# Redesigning a minibinder for a Chryseolinea DUF6265 protein

The target is a DUF6265 domain-containing protein from Chryseolinea.

Target sequence: MRNTWLLAVFLLITPRSTAQEVKDFQWLVGTWKILGKNTNKDSYEVWKSAGDNTLTGISYNVKNADTLVTEEIKLLRKGRSVYYTPDVAGPQGEVEFKITSYDANSFVAENPTHDFPKKIRYHRLIKQGEERLEATIEGGGKSIYYTFVRVK

Starting binder, the first template: MSEPLVVTIADYYDEALAFLAERGFSPLGPLEGQDPEPVSEEYEDLSEDELAEAQEQLSDDVHDYLIELAEAAQ

The predicted pose of the binder on its target:
């Protein structure tokens, strides 16, 4: 009687994670104005497509027709992942936060080695018929919130 | 008046840092170019609303200062 069996070759069919594409974040493109700030300045964040692998973001304030650019940011594809990459003023330069989760209207970007923030969230929603963007930066039990409305 | 200016805070990092430090704030709490964090004892007794107002006034003052520096350099 034959008791020799072939070793079962287990094909572990795991779902392959989809490579992130910059086009997955096209909902961010446009001009966003900060809500709830006082009246002396208007504050904006503008995102533009800059090729297949990059969105560029600029944060700026406008007062008396003069503009102060306060932060430059990218969503930058590297390999299979997209990174939220602020260009931090001074000697630090660019800091990379890996997008660790996202859907059609949101992302979470993380850098656990950074002192603060360690996590950045963007979330697009509709509130009272108005397109809004909520941004949060967090780490070490501290959170800072921004709310924007799309103006273009 | 002259043409509207566009000034990048990163081009004036040392000046912005000195301006904030003079007023008891660090420009580089967790994020550069974002809300500065108070480092002076004078802010310890402020409510959240009072601190937010002070931070907003400081943001206004930094804006005006850097615009003035850029105008002078023309």
């Amino acid at each position: 009687m034959r008791n020799t069996w072939l070793l079962a070759v287990f094909l572990l069919i795991t779902p392959r994670s989809t490579a992130q594409e910059v086009k997955d974040f096209q909902w961010l493109v446009g001009t966003w104005k900060i809500l709830g700030k006082n009246t002396n300045k208007d504050s904006y964040e503008v995102w533009k497509s800059a090729g297949d692998n990059t969105l560029t973001g600029i944060s700026y304030n406008v007062k008396n027709a003069d503009t102060l650019v306060t932060e430059e940011i990218k969503l930058l594809r590297k390999g299979r992942s997209v990174y939220y990459t602020p260009d931090v003023a001074g000697p630090q330069g660019e800091v990379e936060f890996k997008i660790t989760s996202y859907d059609a209207n949101s992302f979470v970007a993380e850098n656990p080695t950074h002192d603060f923030p360690k996590k950045i969230r963007y979330h697009r929603l509709i509130k009272q018929g108005e397109e809004r963007l909520e941004a949060t930066i967090e780490g070490g039990g501290k959170s800072i919130y921004y709310t924007f409305v799309r103006v273009k | 008046m002259s043409e509207p200016l566009v000034v990048t805070i990163a081009d004036y990092y040392d000046e912005a840092l000195a301006f904030l430090a003079e007023r008891g704030f660090s420009p580089l709490g967790p994020l550069e170019g974002q809300d500065p964090e108070p480092v002076s004892e004078e802010y310890e007794d402020l409510s959240e609303d009072e601190l937010a107002e002070a931070q907003e006034q400081l943001s206004d003052d930094v804006h005006d200062y850097l615009i003035e520096l850029a105008e002078a350099a023309q």

All structures and outcomes here are computed rather than measured, and real binding may differ.

## 1. A10L/S59P/D64E

Q: Does the A10L/S59P/D64E mutant lose or gain affinity relative to the template?

A: It is predicted to lose a great deal, and cannot be placed reliably on the target. In the template, A10 rests against target A89, while second-helix S59 and D64 make polar contacts with target K41 and K63. Proline lacks serine's hydroxyl and tends to disrupt helices, making it a plausible suspect.

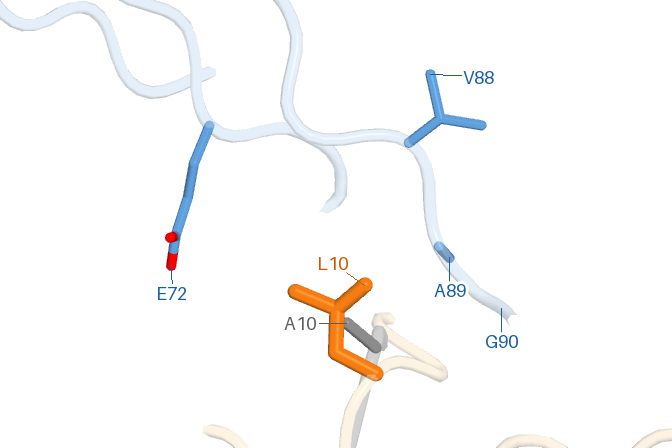
A10L overlaid on the template's pose near target V88, A89 and G90, with the old side chain gray, the new orange and target residues blue. Each close-up shows one of several predicted models, with close polar atoms joined by dashes; some don't hold up in repeat predictions, and the text doesn't count them.

## 2. L5T/E56L/H63I

Q: Does L5T/E56L/H63I show enhanced affinity over the template?

A: No, predicted affinity is greatly diminished. T5 keeps the first strand's backbone hydrogen bonds. In the second helix, however, L56 gives up a hydrogen bond to target N38 and a salt bridge to target K41, and I63 loses contact with target K63. Either loss could contribute.

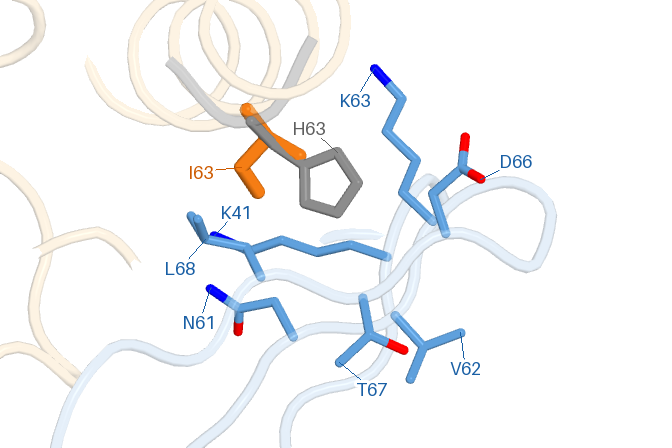
H63I beside target K41, N61, K63 and L68.

## 3. P30A/L31P/H63K

Q: Would P30A/L31P/H63K make the binder better?

A: Probably not; it looks far worse, with no dependable bound structure. The template's loop residue L31 touches target P117, and its H63 lies against target K41 and K63. A lysine there may be repelled, while moving a proline could reshape the loop.

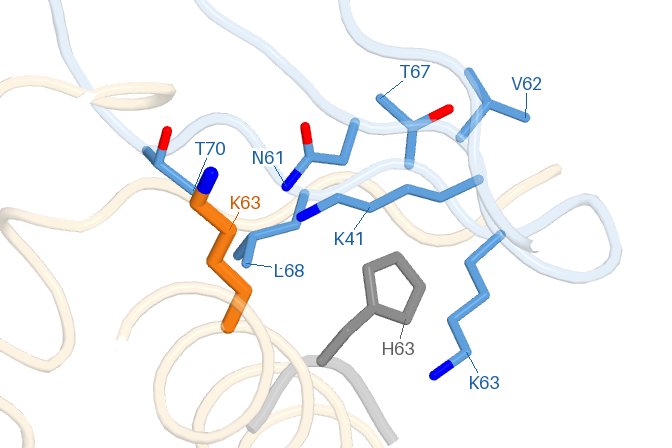
H63K with target K41, N61, K63 and L68.

## 4. T8R/L31G/G33P

Q: Does T8R/L31G/G33P lose or gain affinity?

A: It gains predicted affinity and becomes the template. On the first strand, T8 touched target V69, whereas R8 forms a salt bridge with target E72. G31 gives up target P117 and P33 makes no lasting contact, but binder L28, Q34 and D35 now reach target I144, T70 and Y146, respectively. Both the charge pair and a rearranged loop may help.

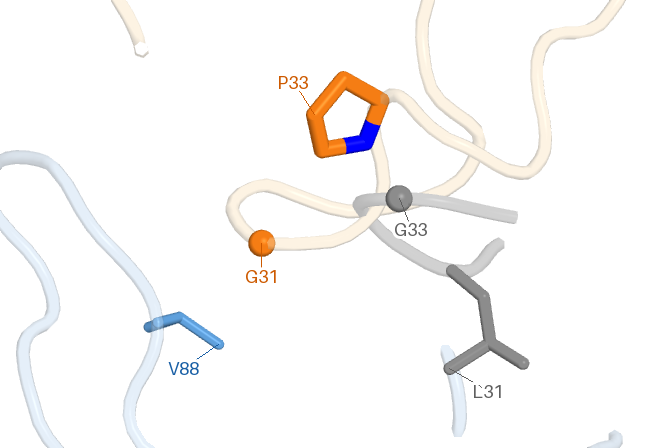
L31G/G33P near target V88, with the old binder overlaid on the new pose.

## 5. S26A/D35F/H63F

Q: Is affinity enhanced in S26A/D35F/H63F?

A: Yes, in the prediction, and all three replacements carry forward. Loop position 35 trades its hydrogen bond to target Y146 for contact with target I137 as well as I144, a natural setting for phenylalanine. F63 keeps histidine's contacts with target N61, K63 and L68 and adds K41, V62, D66 and T67. A26 stays off the interface, so the rings are the likelier contributors.

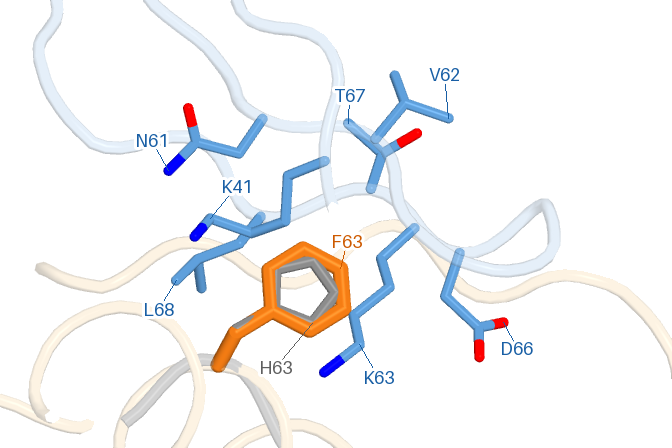
H63F among target K41, N61, V62, K63, D66, T67 and L68.

## 6. R23H/Q34E/P36Y

Q: Would R23H/Q34E/P36Y improve the binder?

A: Probably not; it looks about unchanged, so the template stays. Positions 23 and 36 make no stable contact before or after. Loop residue Q34 only grazed the target, and E34 sits near the similarly charged target E71. New contacts elsewhere, including binder F35 against target F116, may offset that repulsion.

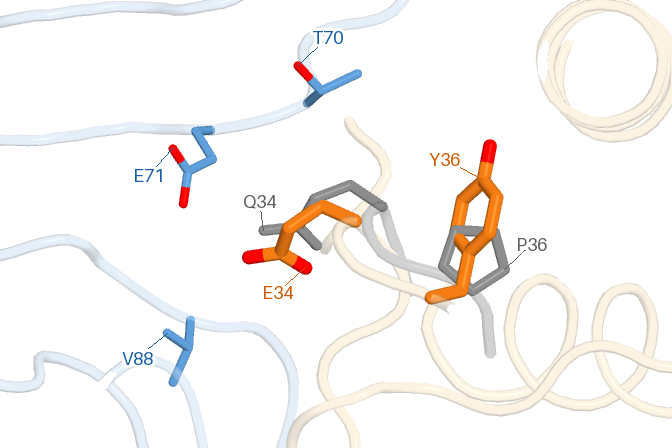
Q34E/P36Y with target T70, E71 and V88.

## 7. A16F/E32K/Q34E/P36Y

Q: Does A16F/E32K/Q34E/P36Y lose or gain affinity against the template?

A: It is predicted to gain, and becomes the new template. In the loop, E32 faced the negative charge of target E71; K32 forms a salt bridge with it and a hydrogen bond with target S59. E34 now lies against target I144 and hydrogen-bonds to target Y146. F16 and Y36 have no steady partners. Since Q34E/P36Y brought no gain in the previous mutant, the charge reversal is the likeliest cause, though it is not isolated.

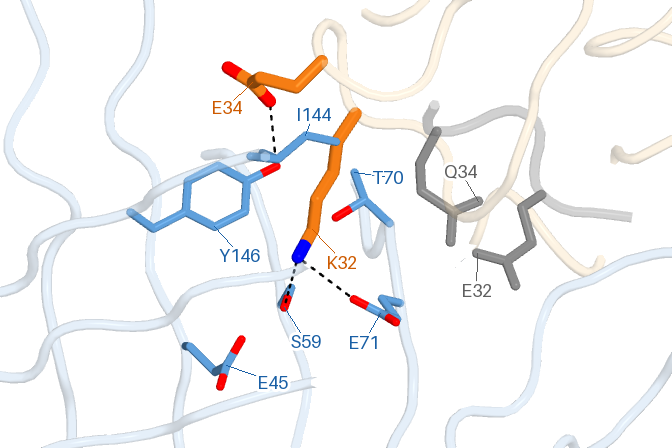
E32K/Q34E near target S59, E71, I144 and Y146, with the old binder overlaid on the new pose.

## 8. P4L/L5Y/K32R/F35M

Q: Does P4L/L5Y/K32R/F35M show enhanced affinity?

A: No, modelled affinity is diminished. L4, Y5 and M35 keep their predecessors' partners. R32 keeps the charge, but its salt bridge moves from target E71 to E45, suggesting that where the charge lands matters.

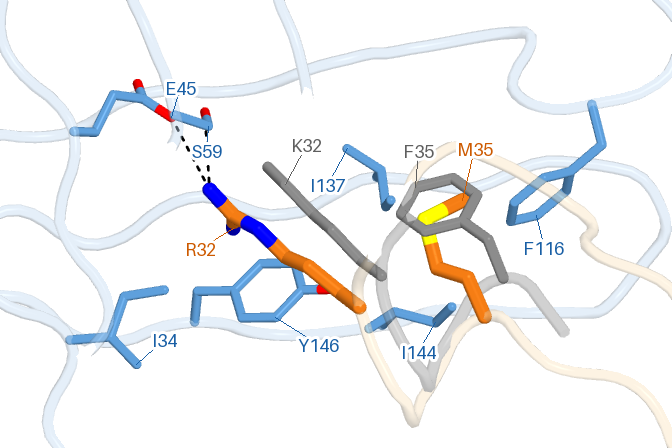
K32R/F35M with target E45, S59, F116, I137 and I144.

## 9. L28V/G31D/K32M

Q: Would L28V/G31D/K32M make a better binder?

A: Probably not; it looks worse. V28 still touches target F116, but D31 loses the backbone hydrogen bond that G31 makes to target T70 in this template. Uncharged M32 leaves target E71 for P117 and I137. The new packing seems a poor exchange for the loop's polar anchors.

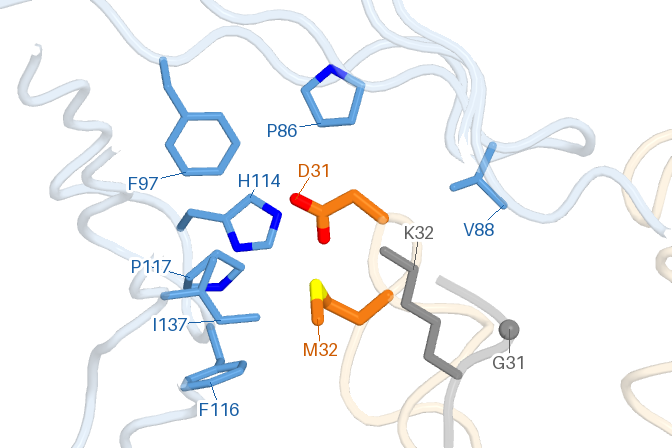
G31D/K32M near target P86, V88, P117 and I137, with the old binder overlaid on the new pose.

## 10. P4Y/G31Y/F35M

Q: Does affinity fall or rise with P4Y/G31Y/F35M?

A: It is expected to fall. Y4 still meets target A65. Y31 spreads across target E71, P86, V88 and P117 but loses the backbone bond to target T70, while M35 lets go of target F116. Glycine may allow a loop shape worth more than the added contacts.

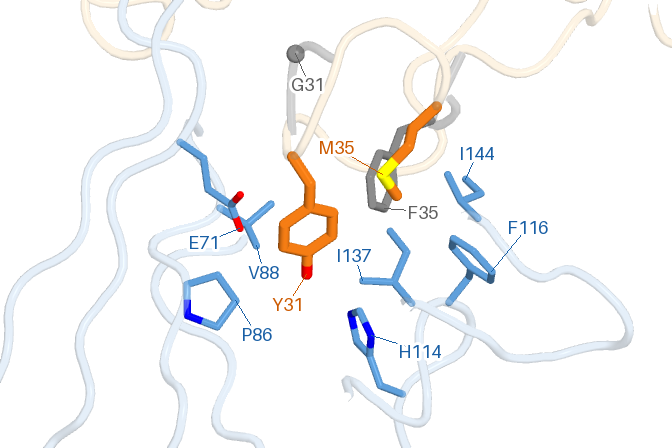
G31Y/F35M near target P86, V88, F116 and I137, with the old binder overlaid on the new pose.

## 11. G31D/F35N/Q55R

Q: Does G31D/F35N/Q55R enhance affinity over the template?

A: No, predicted affinity drops sharply, and no reliable binding arrangement emerges. Second-helix Q55 had no stable contact, which points toward the loop. Aspartate replaces the flexible glycine that bonded to target T70, and polar asparagine probably suits the hydrophobic target F116, I137 and I144 poorly.

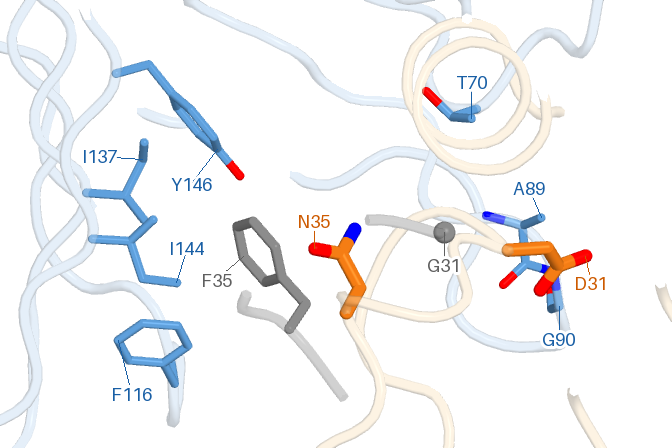
G31D/F35N overlaid on the template's pose near target T70, F116, I137 and I144.

## 12. L5E/I9K/S59T

Q: Would L5E/I9K/S59T make the binder better?

A: Probably not; it looks worse. All three positions keep their hydrogen bonds. In the first helix, though, I9 touched target L68 and T70, and K9 loses L68. Putting a charge at this hydrophobic contact may explain the decline.

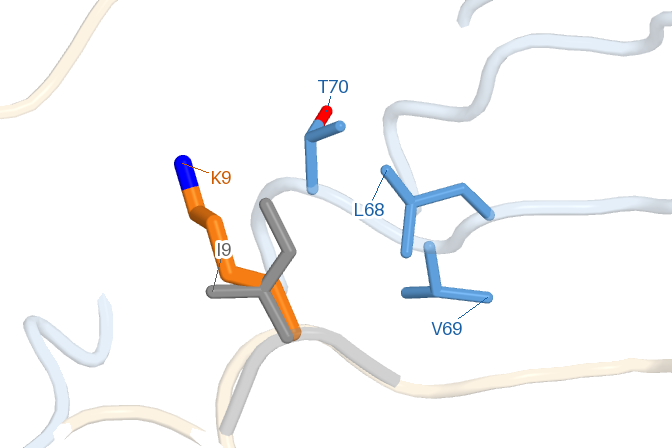
I9K beside target L68, V69 and T70.

## 13. G31N/K32Y/E56N/I67H

Q: Does the G31N/K32Y/E56N/I67H mutant lose or gain affinity?

A: It loses computed affinity. In the second helix, N56 gains contact with target N38 and T39, and H67 hydrogen-bonds to the backbone of target T67. The loop, however, loses its backbone bond to target T70 and its salt bridge to target E71, which apparently outweighs those additions.

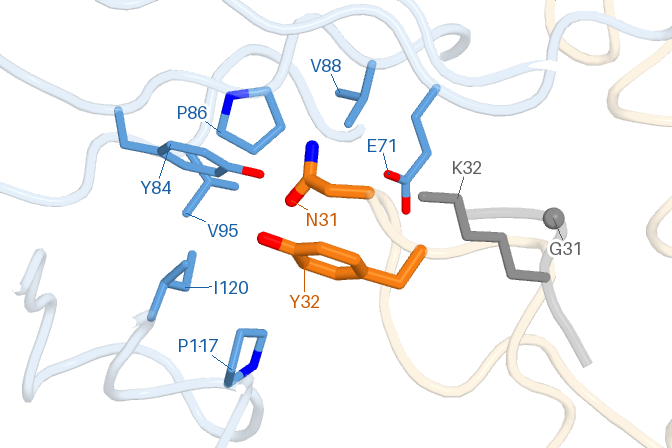
G31N/K32Y near target E71, P86, V88 and P117, with the old binder overlaid on the new pose.

## 14. Y13L/E37Y/F63V

Q: Does Y13L/E37Y/F63V show enhanced affinity?

A: No, it is predicted to be much diminished. First-helix Y13 covered target A89 and G90, whereas leucine only brushes A89. Y37, on the third strand, loses the salt bridge to target K142. The smaller V63 no longer reaches target V62, D66 or T67. With separate regions losing contact together, no single replacement can take the blame.

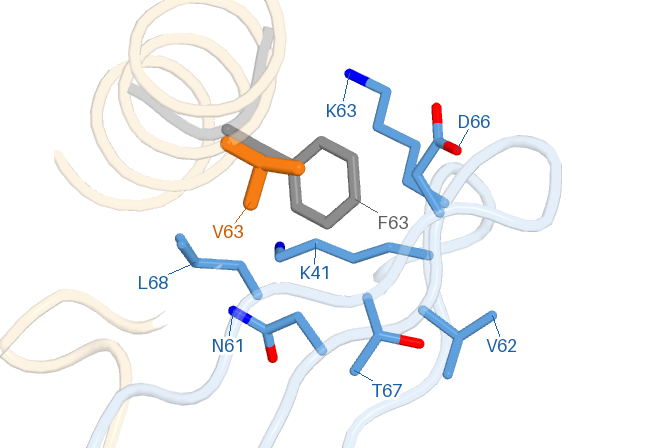
F63V with target K41, N61, V62, K63, D66, T67 and L68.

## 15. L5S/K32R/E34M

Q: Would L5S/K32R/E34M be an improvement?

A: Probably not; it looks worse. S5 preserves the strand's backbone bonds. R32 again pairs with target E45 instead of E71, and M34 loses its hold on target I144 and Y146, including the hydrogen bond. The loop replacements therefore seem the likelier cause.

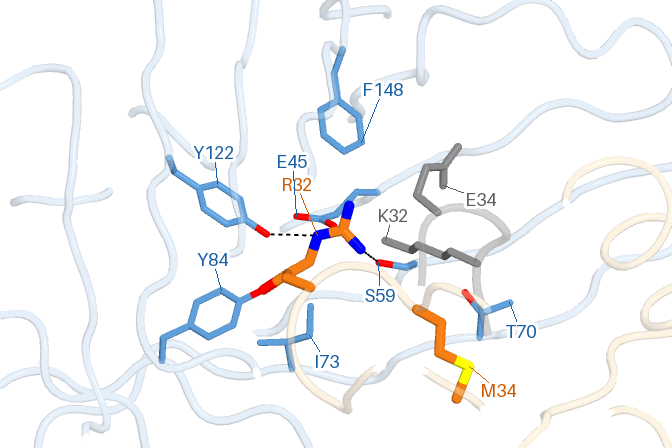
K32R/E34M near target E45, S59, T70 and Y122, with the old binder overlaid on the new pose.

## 16. Y13N/E56Q/D60Y

Q: Is affinity lost or gained with Y13N/E56Q/D60Y?

A: The prediction is a loss. N13 stays in touch with target A89 and G90, and position 56 is peripheral either way. In the second helix, D60 hydrogen-bonded to target N40 and formed a salt bridge with target K41. Y60 merely leans on both, suggesting this spot prefers a carboxylate.

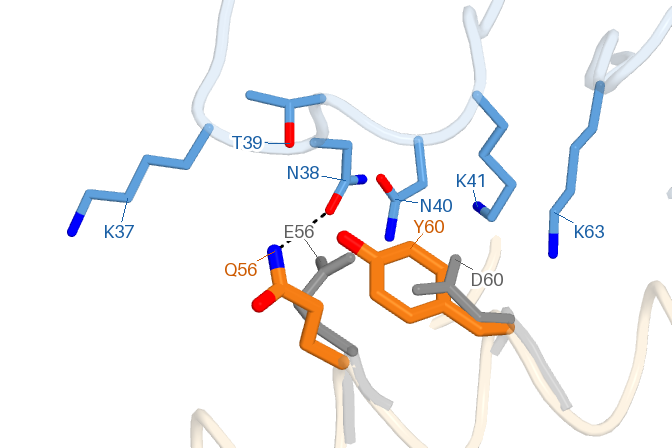
E56Q/D60Y with target N38, N40 and K41.

## 17. F35A/F63H/A72R

Q: Does F35A/F63H/A72R show enhanced affinity over the template?

A: No, modelled affinity is far lower. A35 is too short to cover target F116, I137 and I144, and H63 gives up target V62, D66 and T67. Position 72 remains off the interface, so losing the phenylalanines probably accounts for the drop.

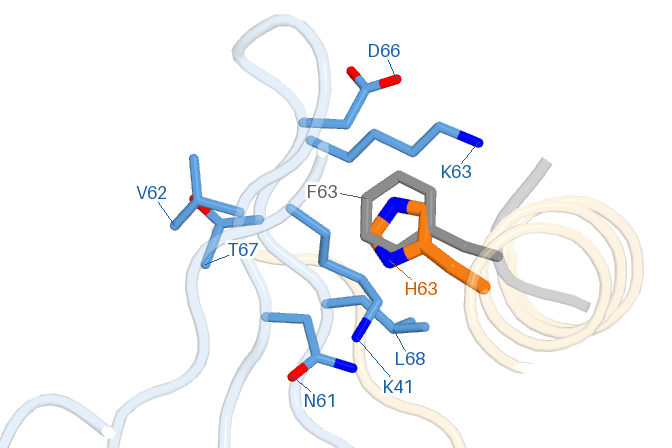
F63H among target K41, N61, V62, K63, D66, T67 and L68.

## What this target wants from a binder

The best design is mutant 7, predicted to be far better than the start. It carries T8R/A16F/S26A/L31G/E32K/G33P/Q34E/D35F/P36Y/H63F.

Final sequence: MSEPLVVRIADYYDEFLAFLAERGFAPLGPGKPEFYEPVSEEYEDLSEDELAEAQEQLSDDVFDYLIELAEAAQ

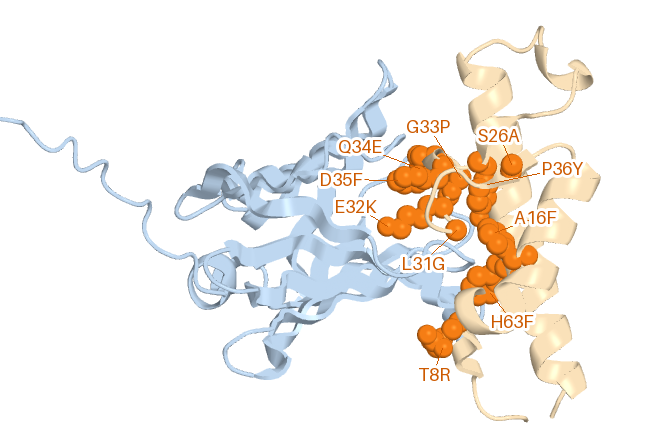
The final complex, with the target pale blue, the binder pale orange and side chains that differ from the start as orange spheres.

Because replacements came in groups, individual preferences are inferences. The predictions favor a binder strand whose backbone pairs with target T67 and V69, supported by arginine at 8 for target E72 and a hydrophobic residue at 9 for target L68. Tyrosine at 13 covers target A89 and G90.

In and beside the loop, they favor glycine at 31 for backbone bonding to target T70, lysine at 32 for target E71, and glutamates at 34 and 37 for target Y146 and K142. Phenylalanine at 35 suits the target's F116, I137 and I144 patch. On the second helix, they favor aspartate at 60 for target N40 and K41, and phenylalanine at 63 across the target strands bearing N61 and L68.

The models argue against smaller or polar substitutes for those two phenylalanines, a side chain at 31, swapping lysine 32 even for arginine, a charge at 9, and proline within the second helix.